Q: The target is subunit B of an RnfABCDGE type electron transport complex from a Gammaproteobacteria bacterium.

Target sequence: MADRPRRTGWSWCTSQLNPRLNSEITVSDIDQCLPQTQCTVCGFPGCLEYANALFNNETQINRCPPGGAVTLSSLANQLNHPEIPLADDCAPYAGRFVAEIIESECIGCTLCIDPCPVDAIVGASRQMHSILADDCTGCELCLNFCPVDCIVMVKHSDHQKGETWPEFLDSEVTRWRHLAARHRSRMQTQQESTDVAQREEIKQEIRKAVNRERTKRWKTKKRATRLSHSQTSSQ

The starting design is an 82-residue minibinder: SEERERLRREAKRELKEFMREFFRRFGYGAFQGEEEFRAMDEVMRDILEEFPFSEEERKEIKREAFKEVLEEYWEEQERRRQ

In silico complex, binder last:
């Protein structure tokens, strides 16, 4: 378990697991196999991080449902790995959707903006927000950050079949890769002014405060029950 | 009914008090992190479960409370900048 388990069980030489020994494959080469939807279904924060994990032999080639058989075959070829079925813990791809904000329900909270991995959501505080449909990958990440559930997924009605992926034009994938890189750069700029230890301390303080609030509310329910019984008994 | 309206006002008041305290203590921007947002949202769900409302009514109460607190927060932030 602690040694190099990603290579155990194969009858191949170790050169097939080492990109330097296997014709100078780069993380960029692996990332080119991915459709750039940035959906995190693979378990990584974005397509580049999944590509990097594959490069480092930290994950398997079967974790990208949006890329489907095309991505699987491309990754298998790049990494000299046999094809394997989609991982059981990856949700199957449900087809092409785009997010839409129900503007009458939007409260202008801005919480969905930074989670969009391609910066497709435009808006400002106190203004209702809009999604740039042409930039949306359908990843659904924004739904997790809407406190009022005003974001819905609608079927993508006018897509053409792509040359590489049946669901995506090559131009869309190229654009999503660029938008995702710009999003990462913007988020990195935000992080550069932050003390990592200080940010972790703030996260821990929030967890503690949430736990205290939940405990307080549980005790209040118990006290109300006891007060109800006590009031009945004392009369 | 008047009792149902009273409970609705009480639920909204409790949500607003919780959100005001958390936004005051940690700043609104801290809740742009997924774990931090989920943690806050779970407390709001716990609060609303103490009241006898449907899921759709809970969603509406939450939206109203959240909007009102955010308006207060942003107005205070603008006032401090001036």
């Amino acid at each position: 378990m602690a040694d190099r388990p990603r290579r155990t069980g194969w009858s191949w030489c170790t050169s097939q697991l080492n990109p330097r020994l296997n014709s100078e494959i780069t993380v960029s080469d692996i990332d080119q196999c991915l459709p750039q939807t940035q959906c995190t279904v693979c378990g990584f924060p974005g397509c580049l991080e999944y590509a990097n994990a594959l490069f480092n032999n930290e994950t398997q080639i079967n974790r990208c449902p949006p890329g489907g058989a095309v991505t699987l075959s491309s990754l298998a070829n790049q990494l000299n790995h046999p094809e394997i079925p989609l991982a059981d813990d990856c949700a199957p791809y449900a087809g092409r959707f785009v997010a839409e904000i129900i503007e009458s329900e939007c409260i202008g909270c801005t919480l969905c903006i930074d989670p969009c991995p391609v910066d497709a959501i435009v808006g400002a505080s106190r203004q209702m927000h809009s999604i740039l449909a042409d930039d949306c990958t359908g990843c659904e990440l924004c739904l997790n950050f809407c406190p009022v559930d005003c974001i819905v997924m609608v079927k993508h009605s006018d897509h053409q079949k792509g040359e590489t992926w049946p669901e995506f034009l090559d131009s869309e994938v190229t654009r999503w890769r660029h938008l995702a890189a710009r999003h990462r750069s913007r988020m990195q700029t935000q992080q550069e002014s932050t003390d990592v230890a200080q940010r972790e301390e703030i996260k821990q303080e929030i967890r503690k405060a949430v736990n205290r609030e939940r405990t307080k509310r549980w005790k209040t329910k118990k006290r109300a029950t006891r007060l109800s019984h006590s009031q009945t008994s004392s009369q | 009914s008047e009792e149902r309206e009273r409970l609705r006002r009480e639920a909204k008041r409790e949500l607003k008090e919780f959100m005001r305290e958390f936004f005051r203590r940690f700043g609104y921007g801290a809740f742009q992190g997924e774990e931090e947002f989920r943690a806050m949202d779970e407390v709001m769900r716990d609060i609303l479960e103490e009241f006898p409302f449907s899921e759709e009514e809970r969603k509406e109460i939450k939206r109203e409370a959240f909007k009102e607190v955010l308006e207060e927060y942003w107005e205070e932030q603008e006032r401090r900048r001036q």

How does it sit?

A: Binder helices 1 and 3 lie along a target helix, covering Ile206 and Val210 and pairing acidic side chains with Arg207, Arg214 and Arg217. Helices 2 to 4 meet the target's Ile107, Cys109, Leu111, Phe145 and Pro147. All structures and outcomes here are computed predictions, not laboratory measurements.

Q: Each variant is compared with the parent sequence, the best design so far. Binder Gln32 grazes target Leu111, and binder Glu35 forms a salt bridge with target Arg207. With Gln32Trp and Glu35Thr, would the modelled binder hold on more firmly?

A: No, about as firmly as before in the prediction. The tryptophan rests on target Leu111, while the threonine gives up the salt bridge. The effects may cancel, or both may be small.

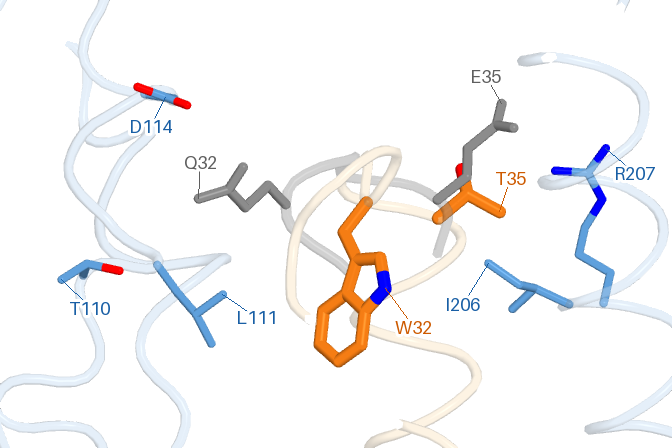
Gln32Trp and Glu35Thr near target Leu111 and Arg207, with old side chains gray, new ones orange and target residues blue. Each close-up shows one of several predicted models, with close polar atoms joined by dashes; the text follows the consensus of the predictions, so the two can differ.

Q: Binder Phe26 lies against target Glu205, Ile206 and Ala209, and binder Val43 against target Val210, Glu213 and Arg214. How do Phe26Tyr and Val43Leu affect predicted affinity?

A: Predicted affinity decreases. The tyrosine adds a hydrogen bond to the target's Glu205 backbone, but the leucine loses Arg214, and binder Phe31 leaves target Ile206. Larger side chains may fit poorly along this helix.

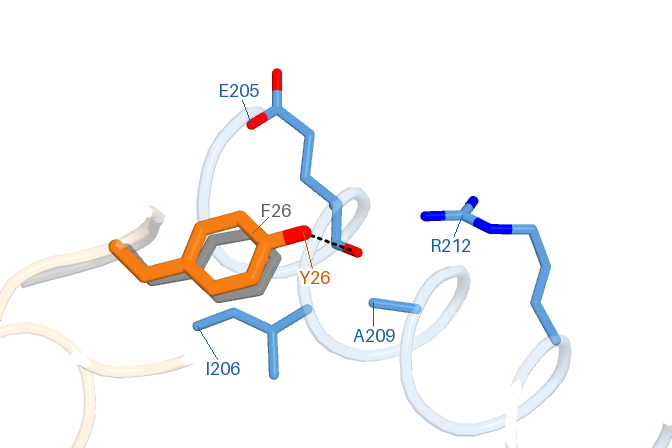
Phe26Tyr beside target Glu205, Ile206 and Ala209.

Q: Binder Glu50 and Glu71 pair with target Arg217 and Arg126, respectively. What does combining Glu50Tyr and Glu71Gln with Gln32Trp do?

A: It impairs predicted binding. The tryptophan again reaches target Leu111, and the tyrosine hydrogen-bonds to the backbone of target Arg217 and Lys221. Both salt bridges disappear, however, which probably outweighs those gains.

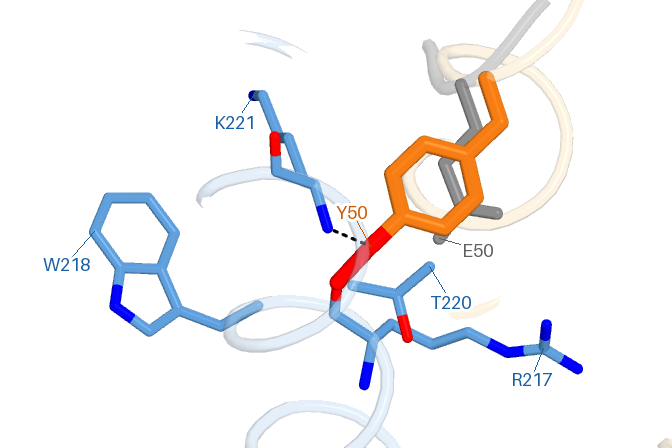
Glu50Tyr among target Arg217, Thr220 and Lys221.

Q: Binder Phe37 touches target Leu111, Phe145 and Pro147, and binder Glu42 pairs with target Arg214. Do Phe37Val and Glu42Ala hurt or help?

A: They help predicted binding, and this variant becomes the parent sequence. The valine keeps only target Phe145, the alanine rests against target Arg214, and binder Glu34 gains a hydrogen bond to target Asn144. Smaller side chains may let helix 3 settle better, though neither substitution can be credited separately.

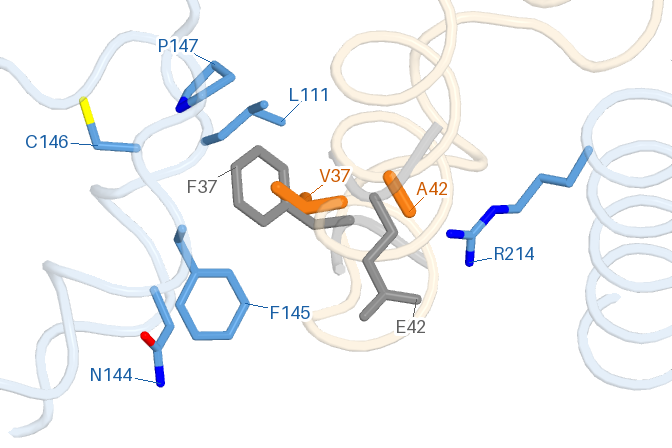
Phe37Val and Glu42Ala with target Leu111, Phe145, Pro147 and Arg214.

Q: Binder Val37 now touches target Phe145, while binder Ala42 and Val43 both meet target Arg214. Would Val37Phe, Ala42Glu and Val43Ala mature affinity?

A: No, predicted affinity erodes sharply. The restored phenylalanine and glutamate recover their contacts, but Ala43 hardly reaches target Val210 or Arg214. Undoing the earlier gain and thinning this nonpolar contact probably both cost something.

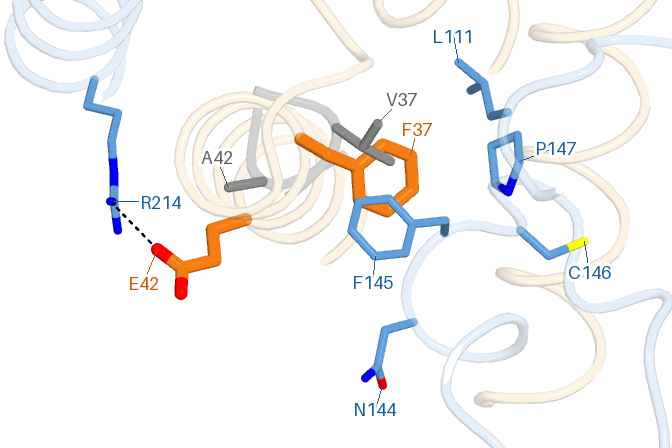
Val37Phe and Ala42Glu near target Phe145, Pro147 and Arg214.

Q: Binder Asp41 only brushes target Pro147, whose backbone takes a hydrogen bond from binder Lys62. If Asp41Lys and Lys62Arg were the only differences from the parent sequence, would predicted binding remain the same?

A: Yes, roughly. Both new side chains form salt bridges with target Asp149, and the lysine also hydrogen-bonds to the target's Cys146 backbone. The cost of stripping water from charged groups may offset these bonds.

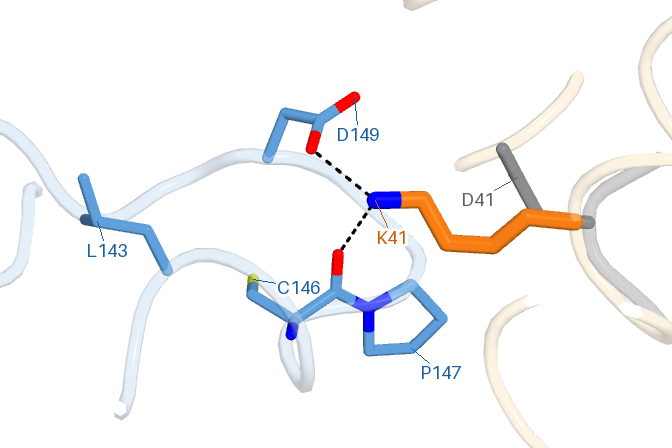
Asp41Lys beside target Cys146, Pro147 and Asp149.

Q: Binder Tyr28 touches target Leu111 and hydrogen-bonds to the target's Cys109 backbone. With Tyr28Phe and Asp41Lys, would the modelled grip be firmer?

A: No, it is predicted to be about as firm. The ring lies against target Cys109 and Leu111, and the lysine again reaches target Asp149. The hydroxyl seems dispensable, unless the lysine masks its loss.

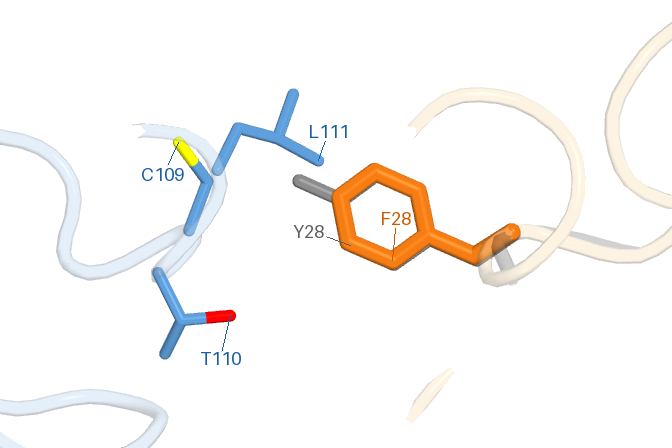
Tyr28Phe against target Cys109 and Leu111.

Q: Binder Arg25 skims target Glu205 and Ala209, and binder Glu75 pairs with target Arg126. What is the effect of Arg25Asp and Glu75Ser?

A: Computed affinity decreases. The aspartate finds no lasting partner, and the serine replaces the salt bridge with a hydrogen bond. Weaker attraction to target Arg126 is one plausible cause.

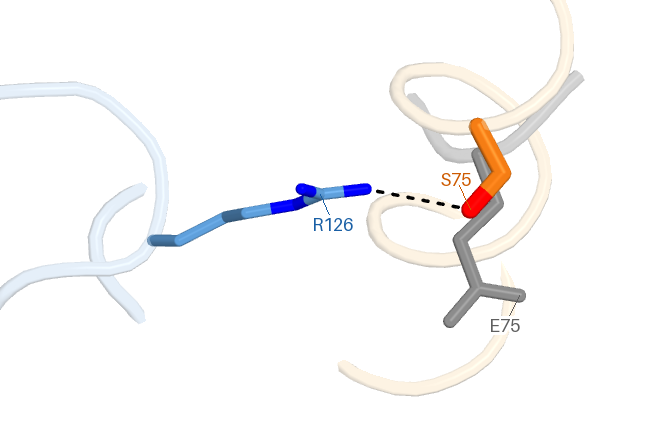
Glu75Ser next to target Arg126.

Q: Binder Glu10 has no steady partner, binder Gly33 grazes target Phe145, and binder Lys67 leans on target Ile107. What do Glu10Ile, Gly33Asn and Lys67Ser do?

A: They greatly impair predicted binding. The new residues' contacts change little and do not explain it. The binder's loop may need the backbone freedom of glycine, or serine may cover target Ile107 less well.

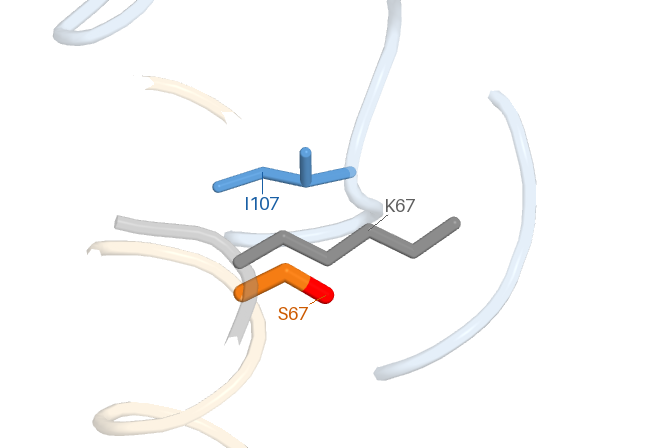
Lys67Ser beside target Ile107.

Q: Binder Gln32 lightly touches target Thr110, Leu111 and Phe145, and binder Val37 meets that same phenylalanine. Do Gln32Met and Val37Phe hurt or help?

A: They hurt in the prediction. The methionine makes no stable contact, while the new ring spreads across target Leu111, Asn144, Phe145 and Pro147. Both variants restoring Phe37 fare worse, suggesting that bulk here is unhelpful despite its extra contacts.

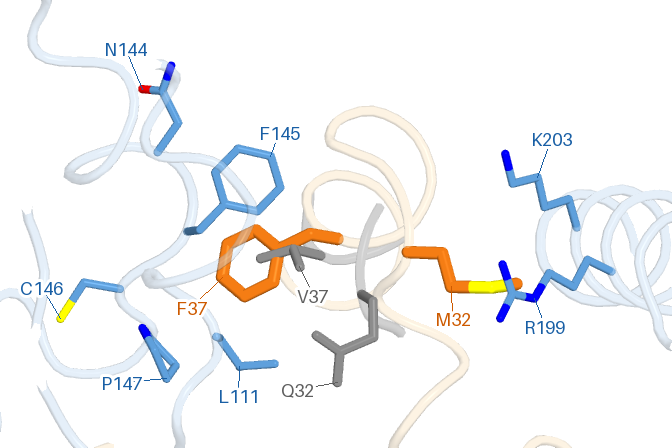
Val37Phe and Gln32Met near target Leu111, Phe145 and Pro147.

Q: Binder Glu36 lies against target Lys203 and Ile206, and binder Pro52 sits in a loop without a steady partner. Would Glu36Arg and Pro52Ala mature affinity?

A: No, computed affinity erodes severely. The arginine keeps target Ile206 but loses Lys203, plausibly through charge repulsion. The alanine makes no lasting contact, though removing proline could loosen the loop.

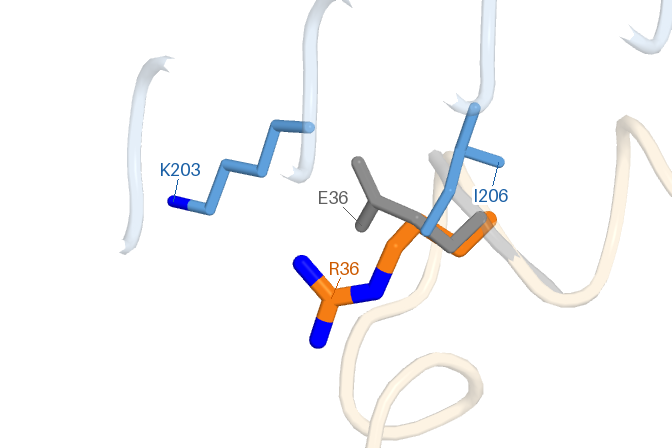
Glu36Arg by target Lys203 and Ile206.

Q: Binder Gly33, Glu50 and Lys67 meet target Phe145, Arg217 and Ile107, respectively. With only Gly33Val, Glu50Trp and Lys67Trp changed, would predicted binding remain the same?

A: No, it would decrease. The binder shifts position, bringing Val33 to target Arg199, while Trp67 stays on target Ile107. Trp50 lies against target Arg217 and Thr220, and both it and binder Glu14 lack their former salt bridges to Arg217. That arginine probably prefers acidic partners.

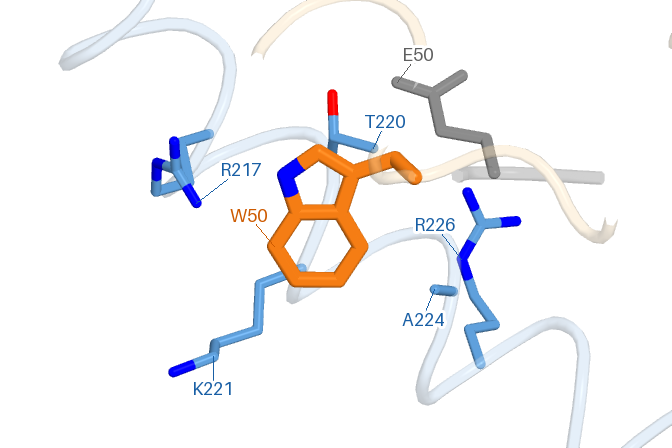
Glu50Trp near target Arg217 and Thr220.

Q: Binder Glu3 has no regular contact, binder Glu35 pairs with target Arg207, and binder Arg63 pairs with target Glu105. Would Glu3Gln, Glu35Phe and Arg63Leu give a firmer modelled hold?

A: No, a far weaker one is predicted. The phenylalanine touches target Lys203, Ile206 and Arg207, and the leucine target Glu105 and Val148, but both salt bridges vanish. Since Glu35Thr is tolerated in an earlier variant, suspicion falls on the loss of Arg63 or the bulk of Phe35.

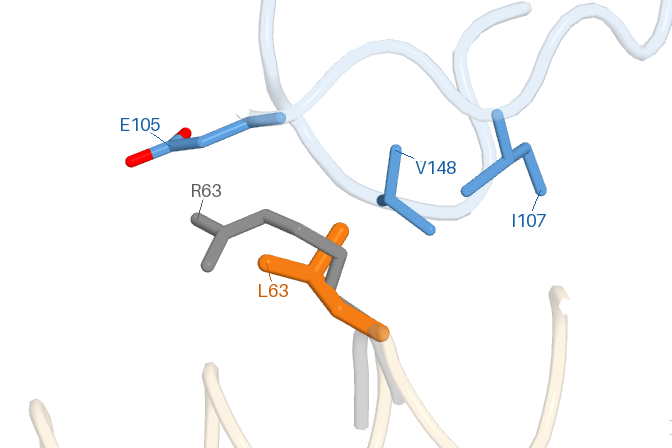
Arg63Leu among target Glu105, Ile107 and Val148.

Q: Binder Tyr28 engages target Cys109 and Leu111, binder Gln32 skims that leucine, and binder Ala42 meets target Arg214. How do Tyr28Thr, Gln32Val and Ala42Tyr affect affinity?

A: Predicted affinity decreases steeply. The threonine and valine scarcely reach target Leu111, and the new tyrosine only grazes target Arg214. Given the tolerance for Phe28, losing the ring is a likely contributor.

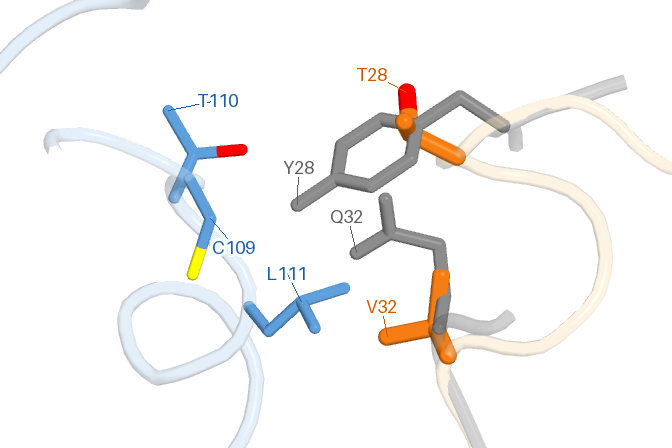
Gln32Val and Tyr28Thr near target Cys109 and Leu111.

Q: Binder Gly29 has no steady partner, binder Ala30 brushes target Ile202 and Ile206, and binder Lys67 rests on target Ile107. What do Gly29Glu, Ala30Ser and Lys67Val do?

A: They impair modelled binding. The contacts stay essentially the same and offer no explanation. Serine and valine favor helices less than the residues they replace, which might matter.

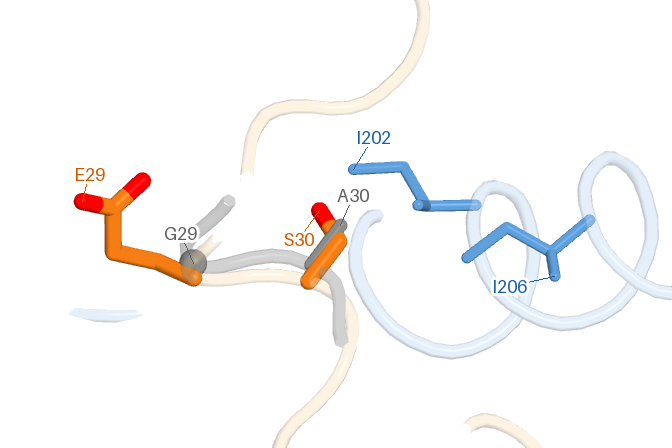
Ala30Ser and Gly29Glu near target Ile202 and Ile206.

Q: Binder Ala39 sits against target Val210. Does Ala39Ile, together with Lys67Gln over target Ile107, hurt or help?

A: The pair hurts predicted binding badly. The glutamine keeps its contact and the isoleucine adds target Arg207, but binder Val43 loses target Glu213 and binder Glu49 loses its salt bridge to target Lys221. The larger side chain at 39 may wedge the helices apart.

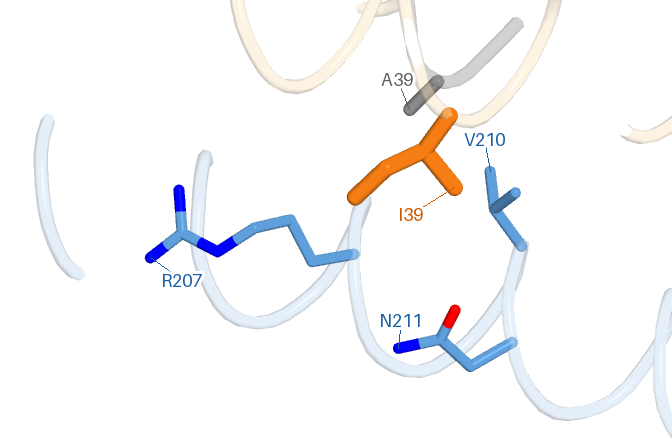
Ala39Ile against target Arg207 and Val210.

Q: Binder Phe31 touches target Ile206, binder Arg38 touches target Asn144, and binder Asp41 brushes target Pro147. Would Phe31Leu, Arg38Gln and Asp41Lys mature affinity?

A: Yes, predicted affinity matures, and this becomes the parent sequence. The leucine moves to target Leu111, the glutamine hydrogen-bonds to the target's Asn144 backbone, and the lysine engages target Cys146, Pro147 and Asp149. Because Asp41Lys brings no gain in its earlier pairings, the improvement probably needs at least one of the other substitutions.

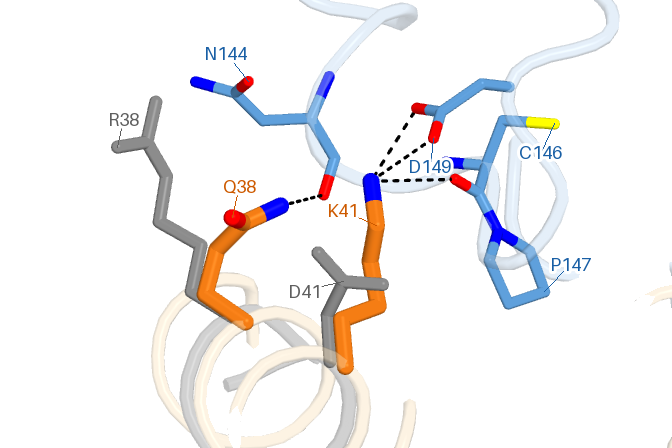
Asp41Lys and Arg38Gln beside target Asn144, Cys146, Pro147 and Asp149.

Q: Binder Lys62 now pairs with target Asp149, and binder Lys67 still leans on target Ile107. If Lys62Arg and Lys67Arg were the only differences, would predicted binding remain the same?

A: Yes, about the same, so the parent sequence stands. Both contacts persist, presumably because arginine also offers a long chain and a positive charge.

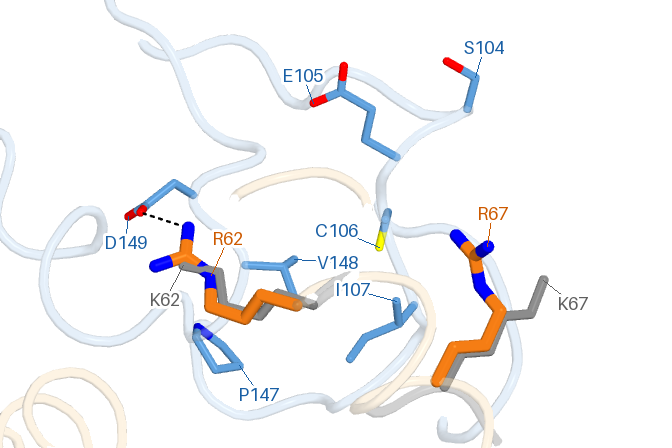
Lys62Arg and Lys67Arg near target Asp149 and Ile107.

Q: Which design is best overall?

A: The one carrying Phe31Leu, Phe37Val, Arg38Gln, Asp41Lys and Glu42Ala. It is predicted to bind far better than the starting design, with a confidently modelled interface.

Final sequence: SEERERLRREAKRELKEFMREFFRRFGYGALQGEEEVQAMKAVMRDILEEFPFSEEERKEIKREAFKEVLEEYWEEQERRRQ

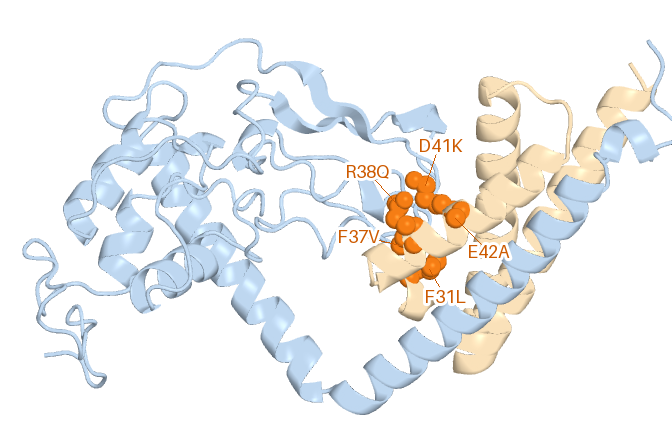
The final complex, with the target pale blue, the binder pale orange and side chains that differ from the start as orange spheres.

Q: What does this target want from a binder?

A: Along the target's helix, the predictions favor close nonpolar contact from binder Phe26, Ala39 and Val43, flanked by acidic residues: Glu36 near target Lys203, and Glu14, Asp46 and Glu50 facing target Arg214 and Arg217. Small side chains at binder positions 37 and 42 do well together.

Around the target's loops, they favor a ring at binder position 28, long positive side chains at 62, 63 and 67, and acidic ones at 71 and 75 facing target Arg126. Binder Leu31, Gln38 and Lys41 are favored as a set.

They disfavor added bulk at binder positions 37, 39 and 42, replacing Val43 or Gly33, reversing the charge at 36, and trading the salt bridges at 50 and 63 for uncharged contacts. Every variant changes several residues, so these assignments remain inferences, and extra contacts alone do not ensure better predicted binding.